Student: What surface does the binder cover on this target, a Cu-Zn superoxide dismutase from Rhizobiaceae?

The target sequence is: MMRTMIAIACAAGMAGAASAQQSSQTATAEFVGKDGTDIGRATLTAGGKGVLIEMEISGLPKDTWVAFHAHEMGRCDPKDGFESAGKHFAGEDENAEHGFLASNGPHAGDMPNQYVGADGTLRAQVFNSFVSLDDRATALRGRALVIHVHSDDNRSQPSGDAGDRLACAVVK

The starting minibinder is: FSPEIQEMFRELAQLVEDNGYEILQSAITETEEMTIYEFVAIKNGKIDLLRFILKDGELTFHQ

Backbone model:
Amino acid sequence: MMRTMIAIACAAGMAGAASAQQSSQTATAEFVGKDGTDIGRATLTAGGKGVLIEMEISGLPKDTWVAFHAHEMGRCDPKDGFESAGKHFAGEDENAEHGFLASNGPHAGDMPNQYVGADGTLRAQVFNSFVSLDDRATALRGRALVIHVHSDDNRSQPSGDAGDRLACAVVK
Amino acid sequence: FSPEIQEMFRELAQLVEDNGYEILQSAITETEEMTIYEFVAIKNGKIDLLRFILKDGELTFHQ
């Protein structure tokens, strides 16, 4: 039983799907901290309706909740505090408000707050059904993932009162 | 994540759906002390944030 599943995956996936579907089915994002050093990474995988984001990031504030958002621009310049990443990614409705609890929201790039453990490491998986990897209006490829210093209150405009940007990764 | 975490996630997701929600996003966070399961879910046109924390063998619900 398990041997049959392994054989099917090896035979079916290697020739055709690997060259085209892997590049359209997955993306990666390498996080830089405020000093410009590499502090972690995410792997993004397209699901049926949505994207699975798997990440591990170190050097973050210990034992606290931090905000996690997608931003519009795929630029992570630590010298400007990651302002180069632009504003939060709204998705199809550019007039949507920030926050899961806002009456006219959320943005496609709004995601749950993330908990940083005692060693300063965030280790999480997030599935977001509002986004895709490559479907123009909802595409995450070419945008940035950003960690903020404070948690998102899920309703304050424009950013949930999340504060400074601590880490940024371009989705490639 | 471990098989235990994956199974708990499936059980909690089923519980959330059984309570009439449609899950829009989910998250699993693992630390040395606890595992956190989160759901962004909609029911009757309203989004709720549902959080379950497993720590020291005890599962607690936070909303």
């Amino acid at each position: 039983m398990m041997r049959t599943m392994i054989a099917i995956a090896c035979a079916a996936g290697m020739a055709g799907a690997a060259s085209a579907q892997q590049s359209s089915q997955t993306a990666t994002a390498e996080f830089v901290g405020k000093d410009g050093t590499d502090i972690g990474r995410a792997t993004l995988t397209a699901g049926g309706k949505g994207v699975l984001i798997e990440m591990e990031i170190s050097g973050l504030p210990k034992d606290t909740w931090v905000a996690f958002h997608a931003h519009e621009m795929g630029r992570c310049d630590p010298k400007d505090g990651f302002e180069s990443a632009g504003k939060h990614f709204a998705g199809e409705d550019e007039n949507a408000e920030h926050g899961f609890l806002a009456s006219n929201g959320p943005h496609a790039g709004d995601m749950p707050n993330q908990y940083v453990g005692a060693d300063g490491t965030l280790r999480a998986q997030v599935f977001n059904s509002f986004v895709s990897l490559d479907d123009r209006a909802t595409a995450l490829r070419g945008r940035a993932l950003v960690i903020h210093v404070h948690s998102d209150d899920n309703r304050s405009q424009p950013s949930g009162d999340a504060g400074d940007r601590l880490a940024c990764a371009v989705v490639k | 994540f471990s098989p235990e975490i994956q199974e708990m996630f499936r059980e909690l997701a089923q519980l959330v759906e059984d309570n009439g929600y449609e899950i829009l996003q989910s998250a699993i966070t693992e630390t040395e002390e606890m595992t956190i399961y989160e759901f962004v879910a909609i029911k009757n046109g309203k989004i709720d944030l549902l959080r379950f924390i497993l720590k020291d063998g005890e599962l607690t619900f936070h909303q």

Tutor: It covers an exposed strand edge and the neighbouring surface. The binder's first strand pairs with the target's R123, Q125, F127 and S129 through backbone hydrogen bonds, while its sheet lies over the target's W65, Y115, F100 and P112. All structures here, and all verdicts on binding, are computed rather than measured. Changed residues are always the binder's, and the partners they touch are the target's.

Student: How does Q25T+I28V fare? Q25 touches F100, M111, N128 and F130, and hydrogen-bonds to N128 and the D110 backbone. I28 pairs with Q125 through its backbone.

Tutor: It scores below the starting design, which remains the incumbent. V28 keeps the pairing, but T25 touches only P112. Threonine is probably too short to reach glutamine's partners, though neither change is tested alone.

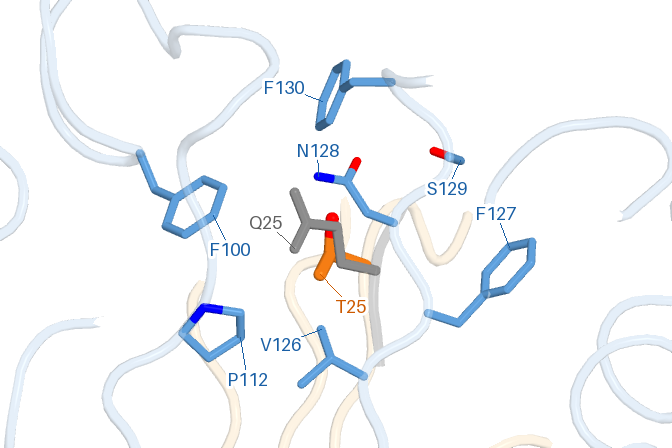
Q25T near the target's F100, P112, N128 and F130, with the old side chain gray, the new one orange and target residues blue. Dashes in these pictures mark polar contacts in a single prediction; the discussion ignores those that don't recur across predictions.

Student: And E30D+E38T? E30 pairs with the R123 backbone, and E38 lies against W65.

Tutor: This variant scores above the start and becomes the incumbent. D30 keeps the pairing, T38 meets P112, and the binder's T29 gains a hydrogen bond to Q114. A small, uncharged, strand-favoring residue may suit this nonpolar patch better than glutamate, but the pair shares the credit.

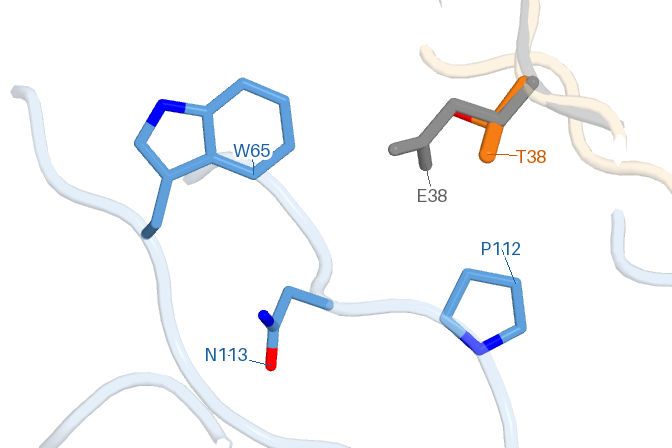
E38T with the target's W65, P112 and N113.

Student: What about M8L+T29I? M8, in the helix, has no lasting target contact. T29 has that Q114 bond and touches Y115.

Tutor: The pair scores above the incumbent, so both changes carry forward. I29 trades the hydrogen bond for nonpolar contact with Q114 and Y115. L8 stays off the interface but could steady the fold, so either might be responsible.

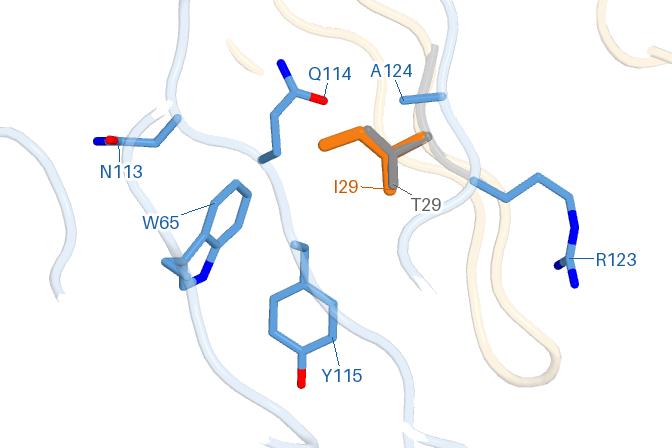
T29I amid the target's W65, Q114 and Y115.

Student: In I23A+A27F, I23 has no regular partner and A27 touches V126. What happens?

Tutor: It scores far below the incumbent, and the complex cannot be placed reliably, so there are no new contacts to interpret. A phenyl ring may not fit beside the paired strands, although trimming I23 could also weaken the binder's fold.

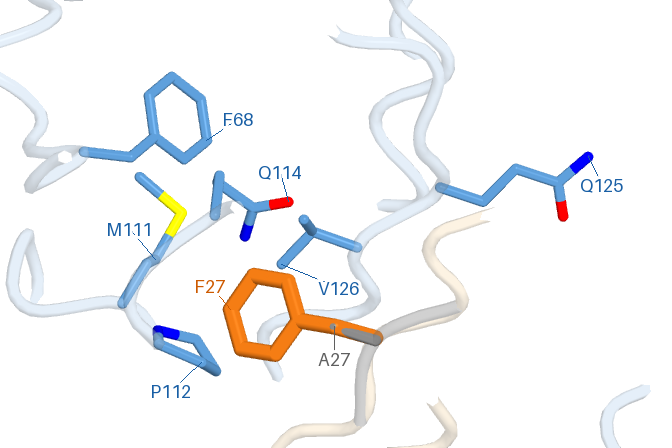
A27F, laid onto the earlier design's pose, near the target's M111, P112, Q114 and V126.

Student: Then A27L+I47Y, where A27 sits against V126 and I47 against P106?

Tutor: That one scores below the incumbent. L27 touches P112 and Q114, and Y47 spans F100, P106 and F130. Both variants that enlarge position 27 lose ground, which suggests tight space there, though each carries a second change.

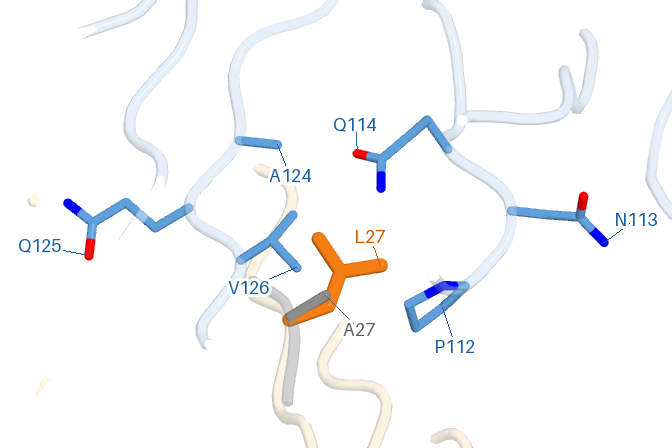
A27L beside the target's P112, Q114 and V126.

Student: How about D30E+M34K? D30 hydrogen-bonds with R123 through the backbone, and M34 rests on Y115.

Tutor: It scores level, so the incumbent stays. E30 adds a salt bridge to R123, and K34 still lies along Y115, presumably using its hydrocarbon stem. An exposed salt bridge may gain little against water. The tie also hints that E38T mattered more than E30D earlier.

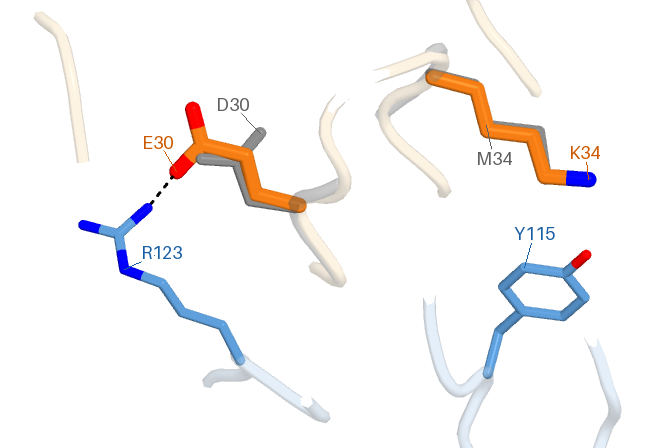
D30E and M34K with the target's R123 and Y115.

Student: R10T+I47L changes a helix residue without a steady partner, and the residue touching P106. How does it do?

Tutor: It ties with the incumbent and is not kept. T10 makes no steady contact either, and L47 reaches F100 as well as P106. Either aliphatic side chain seems adequate here.

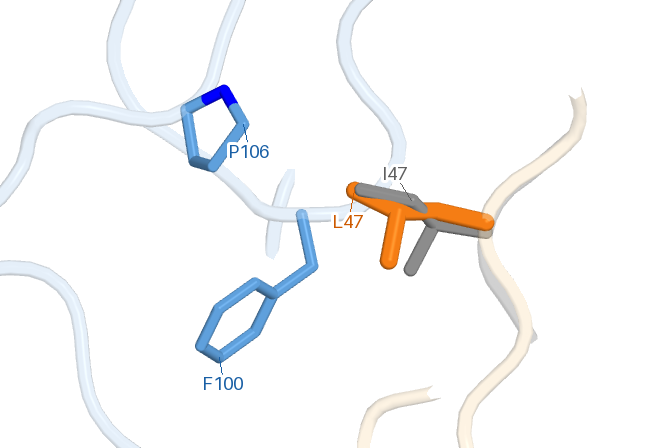
I47L next to the target's F100 and P106.

Student: What of Q25Y+I28V? Q25 still has its bonds to D110 and N128, among F100, M111 and F130, and I28 pairs with Q125.

Tutor: This scores far below the incumbent. V28 holds the pairing. Y25 keeps glutamine's neighbours, adds P106 and P112, and bonds to the H107 backbone, but both original hydrogen bonds vanish. Threonine loses them too, so that polar fit probably matters more than extra surface. Since I28V accompanies both, it cannot be cleared.

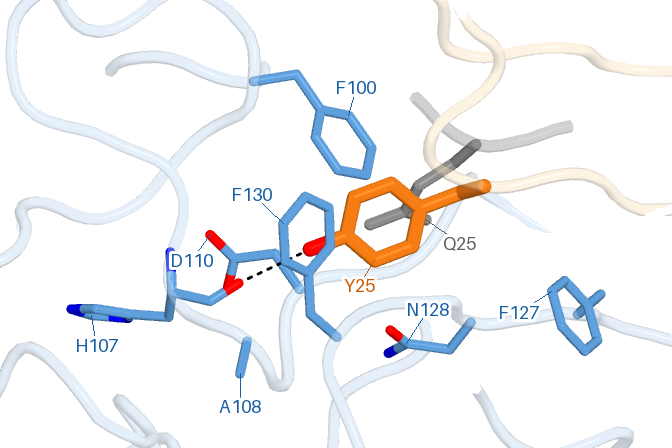
Q25Y among the target's F100, H107, D110, N128 and F130.

Student: And A13R+L49M? A13 is off the interface, while L49 touches F100 and L101.

Tutor: The variant scores about even and is set aside. R13 finds no steady partner, and M49 keeps F100 while exchanging L101 for N154. A similarly sized nonpolar chain apparently serves as well.

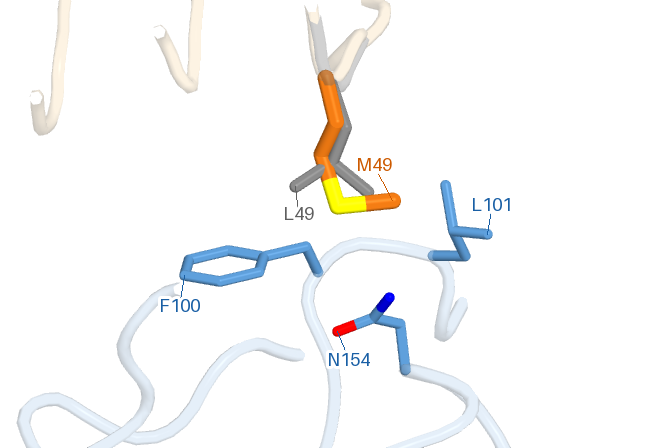
L49M near the target's F100, L101 and N154.

Student: In I29G+V40I, I29 contacts Q114 and Y115, and V40 contacts F100. What is the result?

Tutor: Level, leaving the incumbent in place. G29 only grazes R123 and A124, while I40 touches both F100 and P112. The gain at 40 might offset the loss at 29, or isoleucine at 29 may contribute less than its contacts suggest.

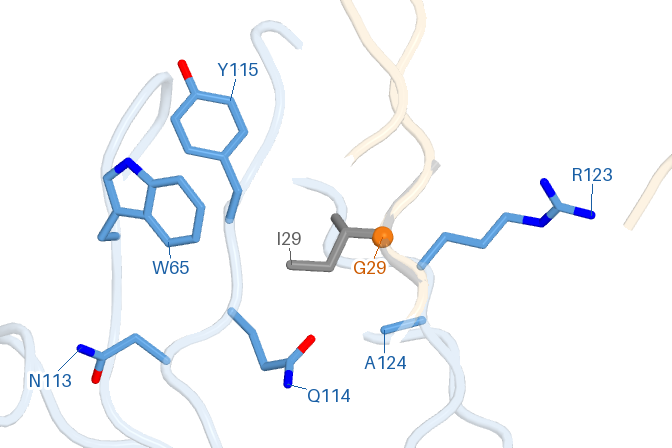
I29G with the target's Q114, Y115, R123 and A124.

Student: What does D30T+I36M do? D30 pairs with R123, and I36 lies across W65 and Y115.

Tutor: It matches the incumbent without replacing it. T30 keeps the backbone pairing, and M36 touches both rings. With aspartate, glutamate and threonine all accepted, position 30 seems to work mainly through its backbone.

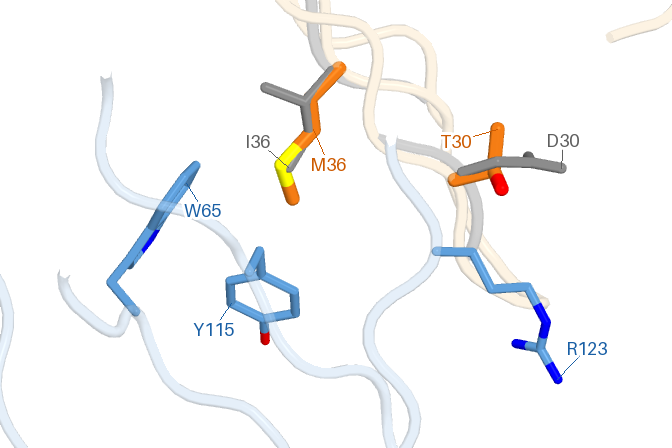
I36M and D30T with the target's W65, Y115 and R123.

Student: And R10Q alone, where R10 has no consistent target contact?

Tutor: It scores on a par with the incumbent and is dropped. Q10 has no such contact either, which probably explains why removing the charge matters little.

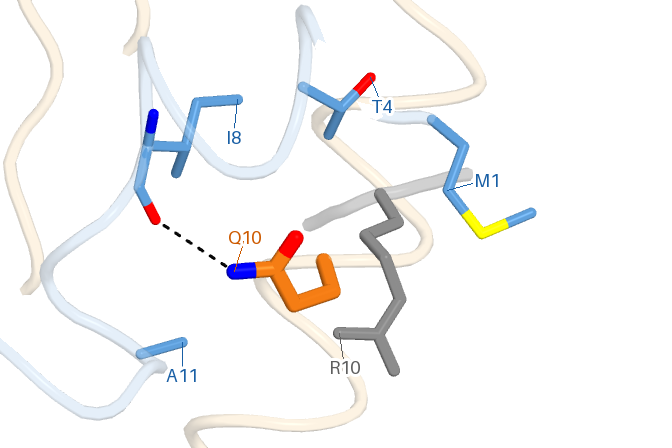
R10Q with the target's M1, T4, I8 and A11.

Student: How does F1M fare? The binder's F1 touches R123, A124 and Q125.

Tutor: It scores above the incumbent and takes its place. The new methionine touches A124 and Q125 but not R123, and the binder's A27 loses V126. This change alone earns the credit, yet the contacts don't explain why. Perhaps a flexible chain settles against the strand more easily than a ring.

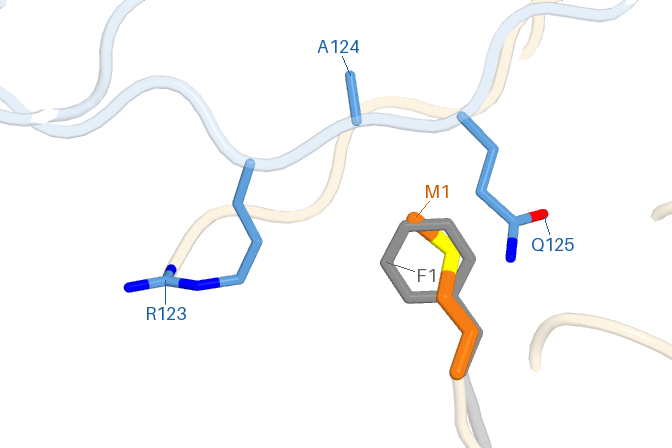
F1M beside the target's R123, A124 and Q125.

Student: What about I36F, at the residue bridging W65 and Y115?

Tutor: It scores level and is not adopted. F36 meets the same rings, and the binder's Q6 gains a hydrogen bond to Q125. Isoleucine, methionine and phenylalanine all seem to supply enough nonpolar cover.

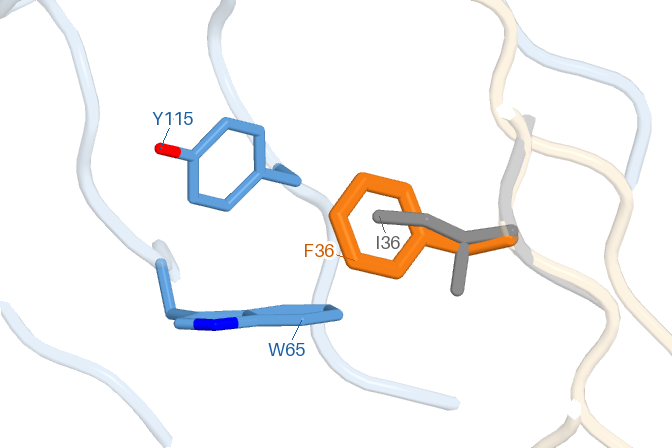
I36F against the target's W65 and Y115.

Student: And T38V, where T38 touches P112?

Tutor: The two score alike, so threonine stays. V38 keeps P112, and the binder's A27 shifts its contact from P112 to V126. Valine has threonine's shape without the hydroxyl, suggesting that the hydroxyl is dispensable.

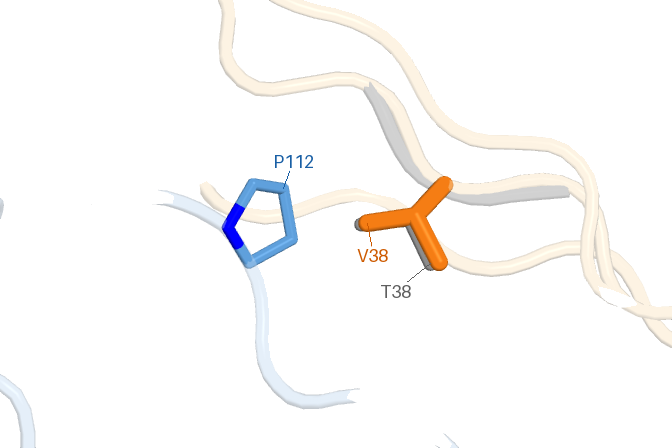
T38V next to the target's P112.

Student: In E33K+L49I, E33 sits near the like-charged D63, and L49 touches F100 and L101. How does that go?

Tutor: It scores even with the incumbent, which stands. K33 only brushes D63 and A118, and I49 touches F100 and N154. Removing the repulsion brings no visible gain, perhaps because this loop is exposed to water.

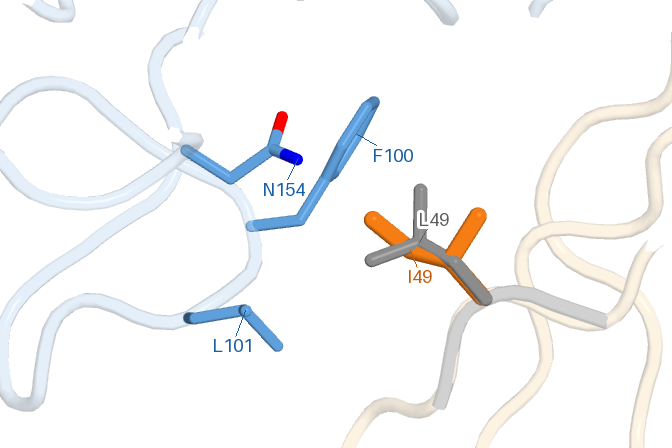
L49I near the target's F100, L101 and N154.

Student: What happens with T31W? T31 is a loop residue resting on G117.

Tutor: It scores below the incumbent. W31 extends over G117, A118 and D119, while the binder's M1 loses A124. That small-residue, partly acidic turn probably offers no pocket for an indole, which may nudge the binder out of position.

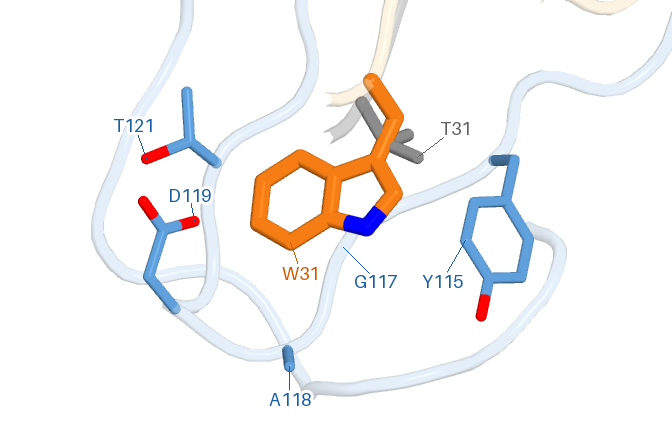
T31W by the target's G117, A118 and D119.

Student: And I29W+L49I? I29 now touches W65, Q114 and Y115, and L49 touches F100 and L101.

Tutor: This scores far below the incumbent. W29 adds N113, A124 and a hydrogen bond to Q114, and I49 keeps only F100. However, the binder's D30 loses its backbone pairing with R123. Because L49I was tolerated alongside E33K, tryptophan is the likelier cause, perhaps prying the strands apart.

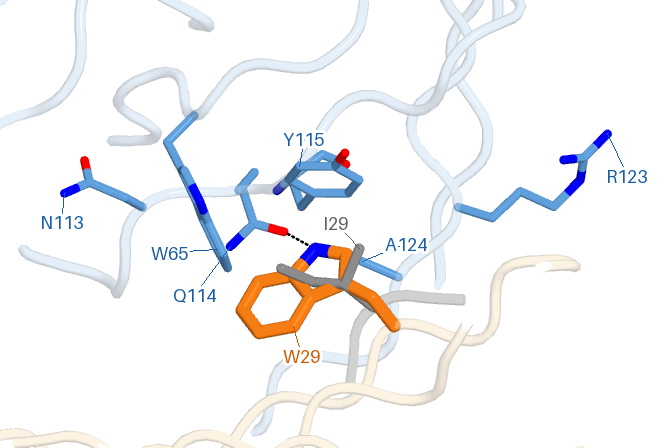
I29W amid the target's W65, N113, Q114, Y115, R123 and A124.

Student: Which design comes out best overall?

Tutor: The one carrying F1M+M8L+T29I+E30D+E38T. It scores far above the start, with a confidently predicted interface.

Its sequence is: MSPEIQELFRELAQLVEDNGYEILQSAIIDTEEMTIYTFVAIKNGKIDLLRFILKDGELTFHQ

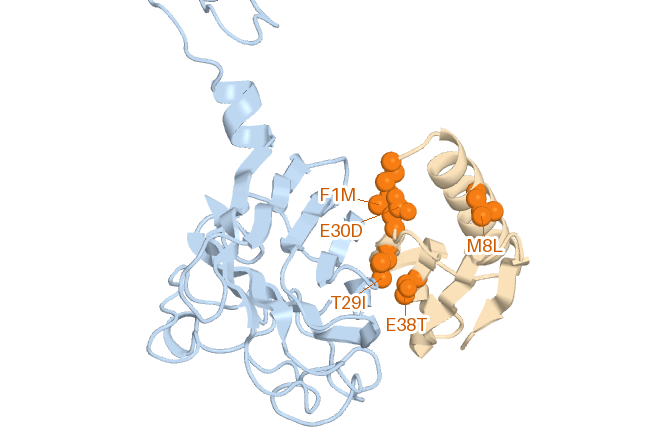
The final complex, with the target pale blue, the binder pale orange and side chains that differ from the start as orange spheres.

Student: So what does this target want from a binder?

Tutor: The predictions favor an unbroken strand pairing, with binder positions 24, 26, 28 and 30 against the target's S129, F127, Q125 and R123. They favor glutamine at binder position 25, bonding to the target's D110 and N128, alanine at 27, and methionine over phenylalanine at 1. Position 38 suits a small, uncharged, branched residue against the target's P112. Nonpolar side chains at binder positions 36, 40, 47 and 49 cover the target's W65, Y115, F100 and P106, with some freedom of shape.

Adjusting charge at binder positions 10, 13, 30, 33 and 34 brings no clear predicted gain. Avoid bulk along the pairing strand and its adjoining loop, at 25, 27, 29 and 31, where larger residues can touch more of the target yet come with weaker predicted binding.